# Designing a minibinder for a Bacillaceae competence protein

Target, a competence protein from Bacillaceae: MTIEKYYLINQHMMYMFGFHDRNGKVCTLVRQLDCAFIVDRSPMEILDDSLRCIGFNLKGAMDTSKIIMGNNMMCPVMINHIHSICVFPDKSHKHEDTIWFNPYHILRTQSLKRKTHIEFRNRRTLIIDSKLFSFNHKWKAAEQLSKITIENANNPISFIIEPPRKVRKRRSKIRK

Starting binder: SNPDIIDRIFRYEVRRGGRRVTRILFVDIDFEKQEVTVLGSSESDPGRSREKSFESPQELIRFLREYVRENR

Predicted complex (target, then binder):
Amino acid sequence: MTIEKYYLINQHMMYMFGFHDRNGKVCTLVRQLDCAFIVDRSPMEILDDSLRCIGFNLKGAMDTSKIIMGNNMMCPVMINHIHSICVFPDKSHKHEDTIWFNPYHILRTQSLKRKTHIEFRNRRTLIIDSKLFSFNHKWKAAEQLSKITIENANNPISFIIEPPRKVRKRRSKIRK
Amino acid sequence: SNPDIIDRIFRYEVRRGGRRVTRILFVDIDFEKQEVTVLGSSESDPGRSREKSFESPQELIRFLREYVRENR
């Protein structure tokens, strides 16, 4: 297997995580449905590359996620709303052992001695050090972000908002 | 239940020239086919996968130990 120089997240991506090569450069191991390979880019660079490919960037996507989900350092990231690709980290993106997951491929989770046993829809399994409740919280947040983002793209009326700050018709609900 | 295919991620440290270097061992075990695939980072062969068929748990364990030893 050769090391890939570039990678864009697609629907087959199940999870990915960073590690250091011999020179201290961060590389990524990507697990797809039928294969696994190494990319000579960090997980954060892959996220940013995937977003810039469709006219966005990672900073903007993370800021949007924080607005929708609240201010959270472990927010999910919407990668591609057209193809419904969303990812979430099992811990802060600043940790070296953080794993990014595509929630679409997760079938179920269960506790295993203070760790989480993940079963994927293709029957593959993985054990991670995160506790079950913490992992499931982030998983469900990613599903919620994906749902909200897709609904907002399909229903432009949902963007019609009256700003409450310094608006002339304060307490507009009083007048009918 | 009996998982058919297991992914495992091992992280370990080695010392090289006074520095700590973190290495990974990514293991894909298919118990139905009795095959193991290993991806690891090393100083000599970063990202080359190795595959092996095994007939027993002892063969699998021996293969993994040998791989880690060779890729220190």

Every structure and binding effect here is a computed prediction, not an experimental finding.

## Round 1

Does the binder variant p.Val21Glu/p.Ser44Pro show enhanced affinity over the starting design?

Prediction: Yes, enhanced. Neither original residue holds a steady contact. Now Glu21, in the binder's second strand, rests against target His20, and Pro44, in a loop, hydrogen-bonds through its backbone to target Arg22. The pose shifts, pairing binder Thr22 with the backbone of target His20 while loosening binder Ile5. Either edit could be responsible, and both enter the working design.

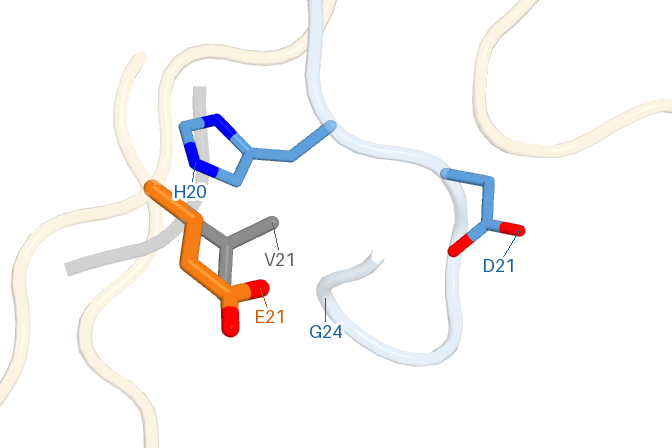
p.Val21Glu near target His20, Asp21 and Gly24, with the old binder laid onto the new pose (old side chain gray, new one orange, target residues blue). Only one of the repeated predictions is pictured each time, with dashes for its possible hydrogen bonds; a bond that most other predictions lack is treated as absent in the text.

## Round 2

Is the effect of p.Glu21Pro/p.Arg50Lys on affinity positive, negative, or null?

Prediction: Strongly negative. No reliable pose emerges. In the working design, Glu21 lies against target His20, and Arg50, in the fourth strand, against target Met1. Proline lacks a backbone NH and fits poorly in strands, making it the likelier culprit, though the edits are not tested separately.

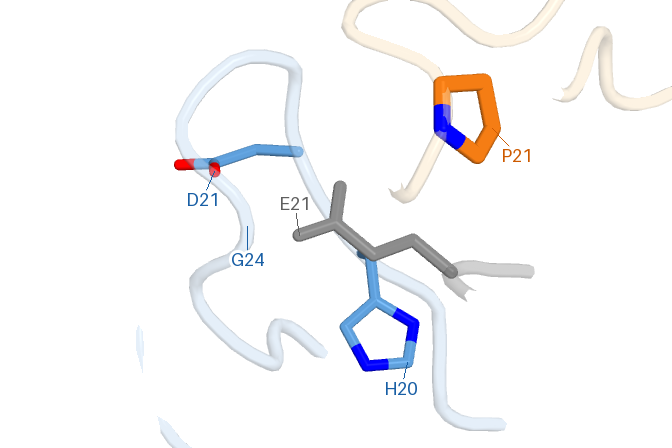
p.Glu21Pro near target His20, Asp21 and Gly24, with the variant laid onto the earlier pose.

## Round 3

Would p.Arg16Tyr/p.Arg20His disrupt binding to the target?

Prediction: Yes, binding is weakened. Arg16, in the first strand, had hydrogen-bonded to the backbone of target Arg22 and Asn23, while Arg20 only grazed target Glu96. The binder adopts a different pose in which neither replacement keeps a steady contact. The rings may lack arginine's flexible reach.

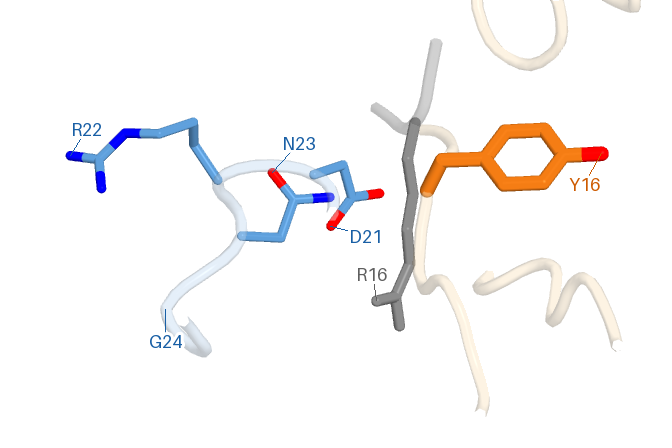
p.Arg16Tyr with target Asp21, Arg22, Asn23 and Gly24.

## Round 4

Does p.Arg16Ala/p.Ser42Thr leave binding increased, decreased, or unchanged?

Prediction: Greatly decreased. The variant has no dependable pose. Alanine cannot make the side-chain hydrogen bonds of Arg16. Binder Ser42 had nestled against target Phe19 and bonded to the backbone of His20 and Arg22, and threonine's extra methyl might crowd that loop.

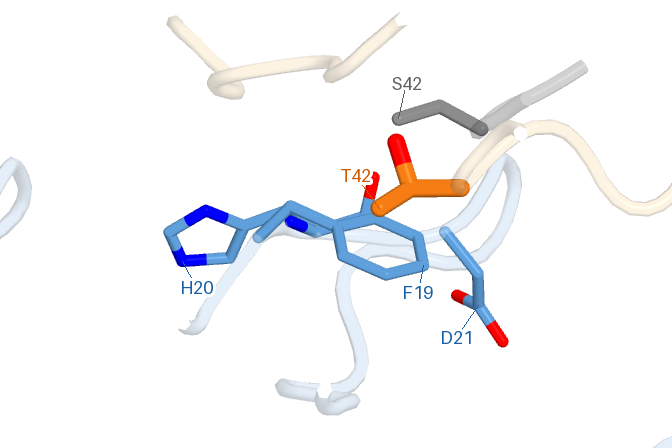
p.Ser42Thr near target Phe19, His20 and Asp21, with the variant laid onto the earlier pose.

## Round 5

How would you classify the effect of p.Ile5Leu/p.Asp28Thr on interface affinity: enhancing, neutral, or detrimental?

Prediction: Enhancing. Ile5 had only brushed the target, whereas Leu5 leans on target Arg124 and pairs its backbone with Thr125, restoring contacts the starting design had. In the second strand, Thr28 trades aspartate's salt bridges to target Arg31 and Arg124 for a hydrogen bond to Arg31. Firmer strand pairing may outweigh the lost charge, and threonine suits a strand well. Both edits are carried forward.

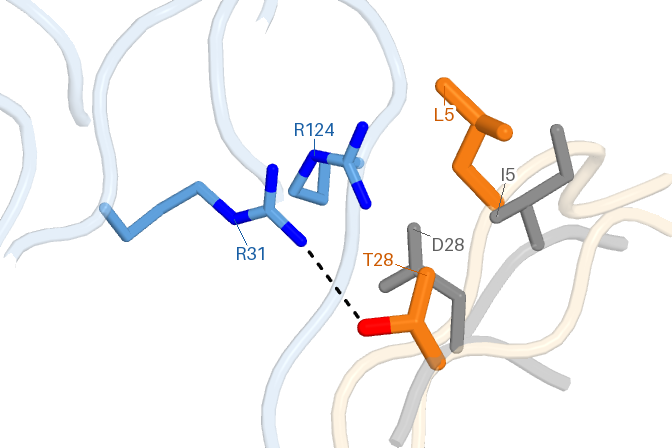
p.Ile5Leu/p.Asp28Thr with target Arg31 and Arg124.

## Round 6

Could you check whether p.Arg16Met/p.Ile24Tyr gives the target a stronger partner than the working design?

Prediction: No, a much weaker one. Its placement on the target is uncertain. Methionine cannot reproduce the hydrogen bond from Arg16 to target Asn23. Binder Ile24 had sat on target Phe17 and Phe19, where a large, polar-tipped tyrosine may not fit.

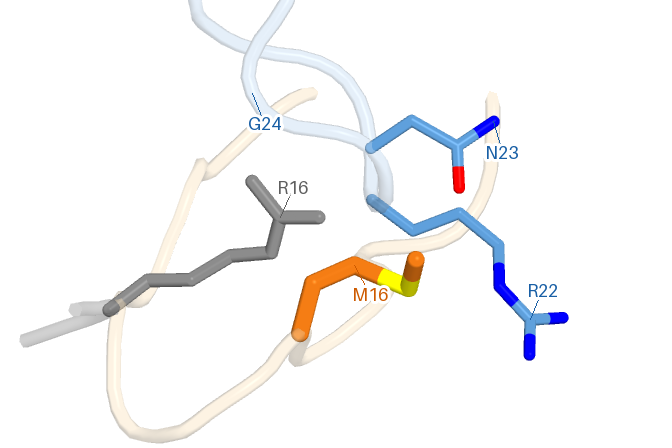
p.Arg16Met near target Arg22, Asn23 and Gly24, with the variant laid onto the earlier pose.

## Round 7

Does p.Asp4Asn/p.Phe26Leu show enhanced affinity over the working design?

Prediction: No, sharply diminished. Neutral Asn4 gives up a salt bridge to target Arg123. In the second strand, Phe26 had spanned target Tyr15, Phe17 and Leu29, but Leu26 reaches only Leu29. The smaller side chain probably leaves this hydrophobic patch underfilled.

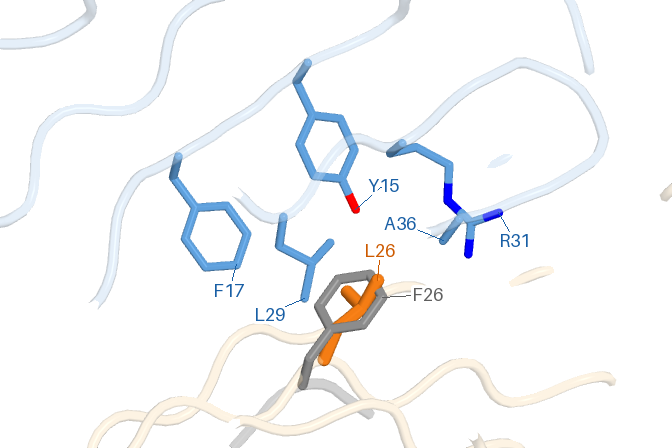
p.Phe26Leu with target Tyr15, Phe17, Leu29, Arg31 and Ala36.

## Round 8

Is the effect of p.Asp4Ile/p.Leu39Ser on affinity positive, negative, or null?

Prediction: Essentially null. Ile4 lies against target Arg123 in place of the salt bridge. Ser39, in the third strand, keeps leucine's contact with target Met1 but loses Ile38. The bridge therefore looks dispensable, which points toward p.Phe26Leu as the costly edit in round 7. The working design stays as it is.

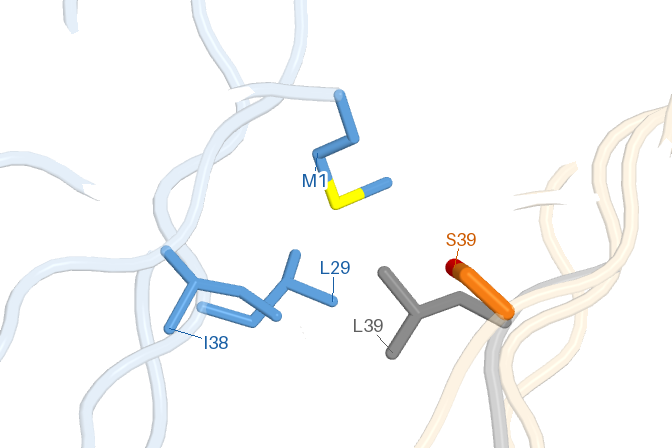
p.Leu39Ser with target Met1, Leu29 and Ile38.

## Round 9

Would p.Ile6Val/p.Glu21Arg/p.Ile24Val disrupt binding to the target?

Prediction: No, binding is enhanced. Val6, like isoleucine, only skims target Thr125. Arg21 exchanges glutamate's contact with target His20 for a hydrogen bond to the backbone of Arg22. The smaller Val24 still covers target Phe17 and Phe19, and binder Pro46 settles onto target Phe19 and Asp21, perhaps reflecting a closer fit. Binder Arg16 loses its hold on target Asn23, so that contact seems optional. All three edits join the working design, with the credit undivided.

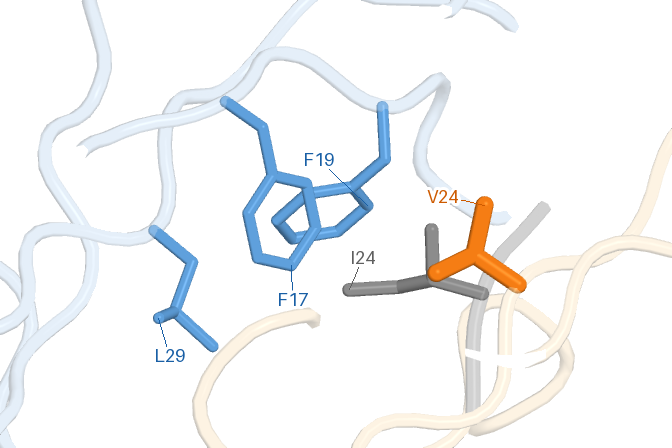
p.Ile24Val with target Phe17, Phe19 and Leu29.

## Round 10

Does p.Arg8Asn/p.Asp45Ile leave binding increased, decreased, or unchanged?

Prediction: Greatly decreased. Arg8, in the first strand, had lain against target Ile127, and Asp45, in a loop, had grazed target Ile3. Neither replacement keeps a steady contact, and binder Phe26 and Leu39 lose target Met1. Arginine's long stem can cover a hydrophobic neighbour, and asparagine is probably too short to do so.

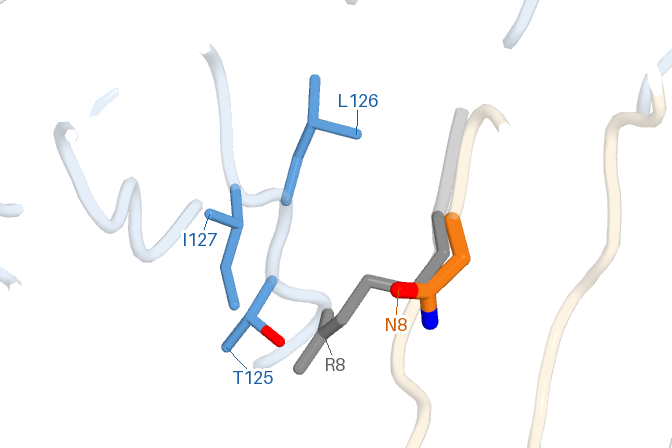
p.Arg8Asn with target Thr125, Leu126 and Ile127.

## Round 11

Is p.Val6Ser/p.Arg21Glu enhancing, neutral, or detrimental to interface affinity?

Prediction: Detrimental. Ser6 gains a hydrogen bond to target Thr125, while Glu21 returns to target His20 and gives up the bond to Arg22. The pose shifts, and binder Phe26 and Leu39 again lose target Met1. The new hydrogen bonds apparently do not repay the lost packing.

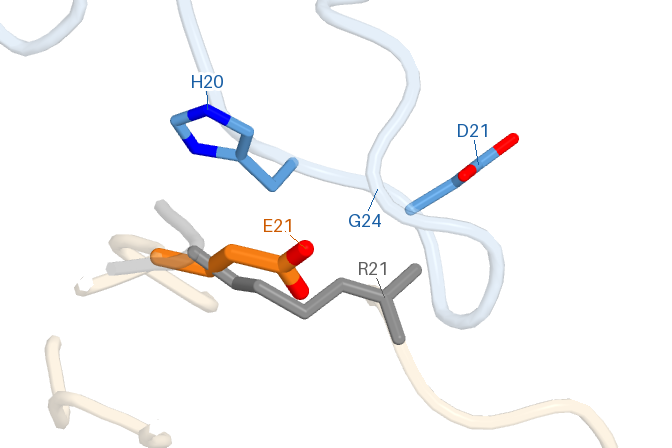
p.Arg21Glu near target His20, Asp21 and Gly24, with the old binder laid onto the new pose.

## Round 12

Does p.Val6Ile/p.Arg8Lys/p.Arg11Tyr give the target a stronger partner than the working design?

Prediction: No, a weaker one. Ile6 stays marginal at target Thr125, and Lys8 only brushes target Leu126 and Ile127, where arginine had packed on Ile127. Tyr11 still touches target Asp97 but has no charge to keep the salt bridge. Losing either first-strand arginine could explain the decline.

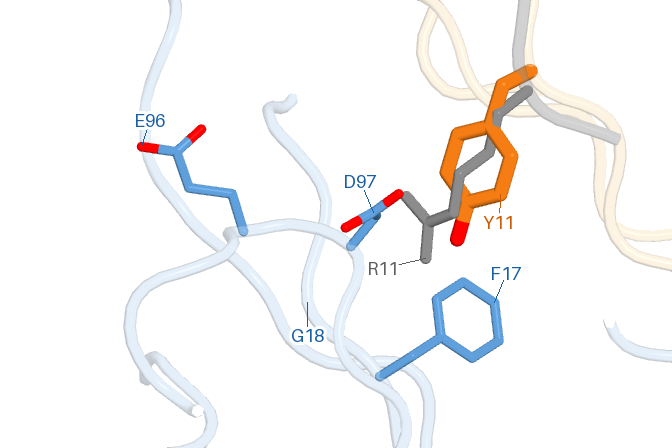
p.Arg11Tyr with target Phe17, Gly18, Glu96 and Asp97.

## Round 13

Does p.Arg21Glu/p.Ser53Pro show enhanced affinity over the working design?

Prediction: No, greatly diminished. Glu21 loses the bond to target Arg22 and finds no steady substitute. Position 53 makes no lasting contact as either residue, but proline there may distort the binder's fourth strand. The pose shifts, shedding contacts with target Met1, Ile38 and Thr125.

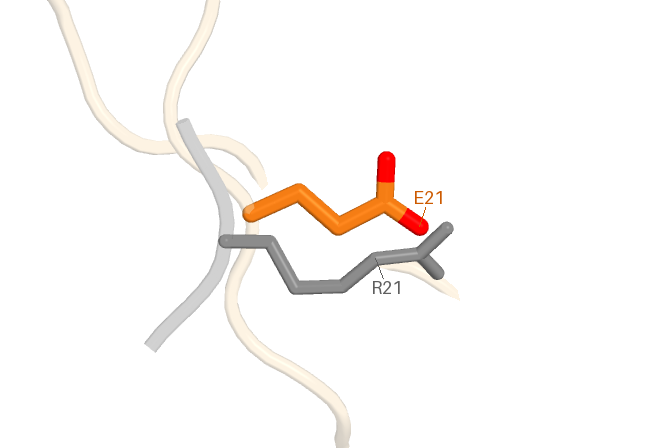
p.Arg21Glu, with the old binder laid onto the new pose and no target residue near enough to draw.

## Round 14

Is the effect of p.Val6Ser/p.Phe10Ile/p.Phe26Tyr on affinity positive, negative, or null?

Prediction: Strongly negative. The binder takes a different pose, with Ser6 off target Thr125 and Ile10 on target Ile38, although Phe10 had no steady contact. Tyr26 keeps none of phenylalanine's contacts with target Met1, Tyr15, Phe17 and Leu29. Burying a hydroxyl there may be costly, but the other edits could also contribute.

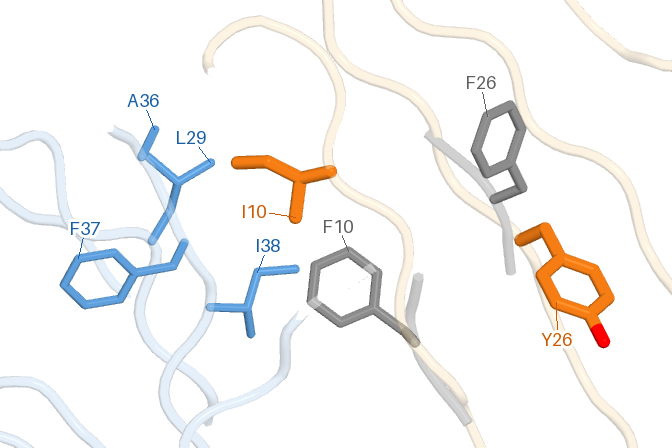
p.Phe10Ile/p.Phe26Tyr near target Leu29, Ala36, Phe37 and Ile38, with the old binder laid onto the new pose.

## Round 15

Would p.Arg21Glu/p.Glu43Asp disrupt binding to the target?

Prediction: Yes, binding is weakened. Loop position 43 hardly touches target Arg22 with either acid. Glu21 again swaps the bond to target Arg22 for contact with His20, and binder Pro46 leaves target Phe19 and Asp21. Every return to glutamate has fared worse, suggesting that arginine suits this spot better, perhaps because target Asp21 is nearby.

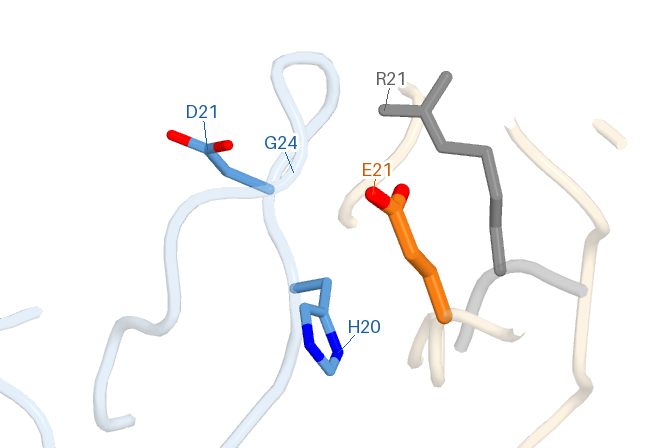
p.Arg21Glu near target His20, Asp21 and Gly24, with the old binder laid onto the new pose.

## Round 16

Does p.Asn2Pro/p.Val6Ser leave binding increased, decreased, or unchanged?

Prediction: Decreased. Pro2 meets target Arg123 where asparagine had no steady contact, and Ser6 hydrogen-bonds to target Thr125. However, binder Pro3, Phe26 and Ser41 lose their respective contacts with target Thr125, Met1 and Arg22. Serine may support the first strand less well than valine, though it is never tested alone.

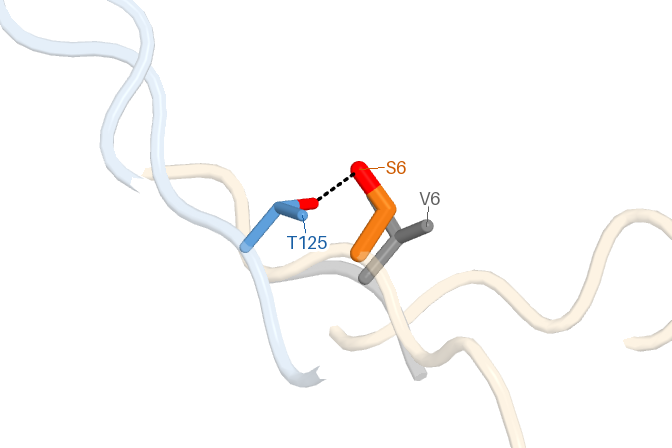
p.Val6Ser with target Thr125.

## What this target wants

The best design overall comes from round 9 and carries p.Ile5Leu/p.Ile6Val/p.Val21Arg/p.Ile24Val/p.Asp28Thr/p.Ser44Pro. It is predicted to bind far better than the start, with a confidently modelled interface.

Final binder: SNPDLVDRIFRYEVRRGGRRRTRVLFVTIDFEKQEVTVLGSSEPDPGRSREKSFESPQELIRFLREYVRENR

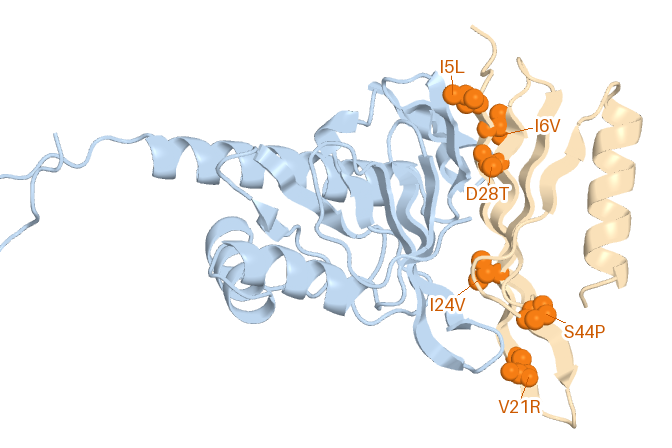
The final complex, with the target pale blue, the binder pale orange and side chains that differ from the start as orange spheres.

The predictions favor a first strand that pairs with the backbone of target Thr125 through binder Leu5 and Asp7, with Asp7 also forming salt bridges to target Arg31 and Arg124. They favor a hydrophobic centre, with binder Ile9 on target Phe17 and Leu126, a compact Val24 on Phe17 and Phe19, and phenylalanine at 26 across Met1, Tyr15, Phe17 and Leu29.

Around that centre, they favor binder arginines at 8, 11 and 21, reaching target Ile127, Asp97 and the backbone of Arg22 respectively. A neutral Thr28 serves beside target Arg31, and the binder loop holding Ser41 and Pro46 covers target Phe19. Binder positions 4 and 39 appear tolerant.

Because the edits always come in groups, the warnings are inferences. The predictions disfavor proline within the binder's strands, serine at 6, tyrosine at 24, and either leucine or tyrosine at 26.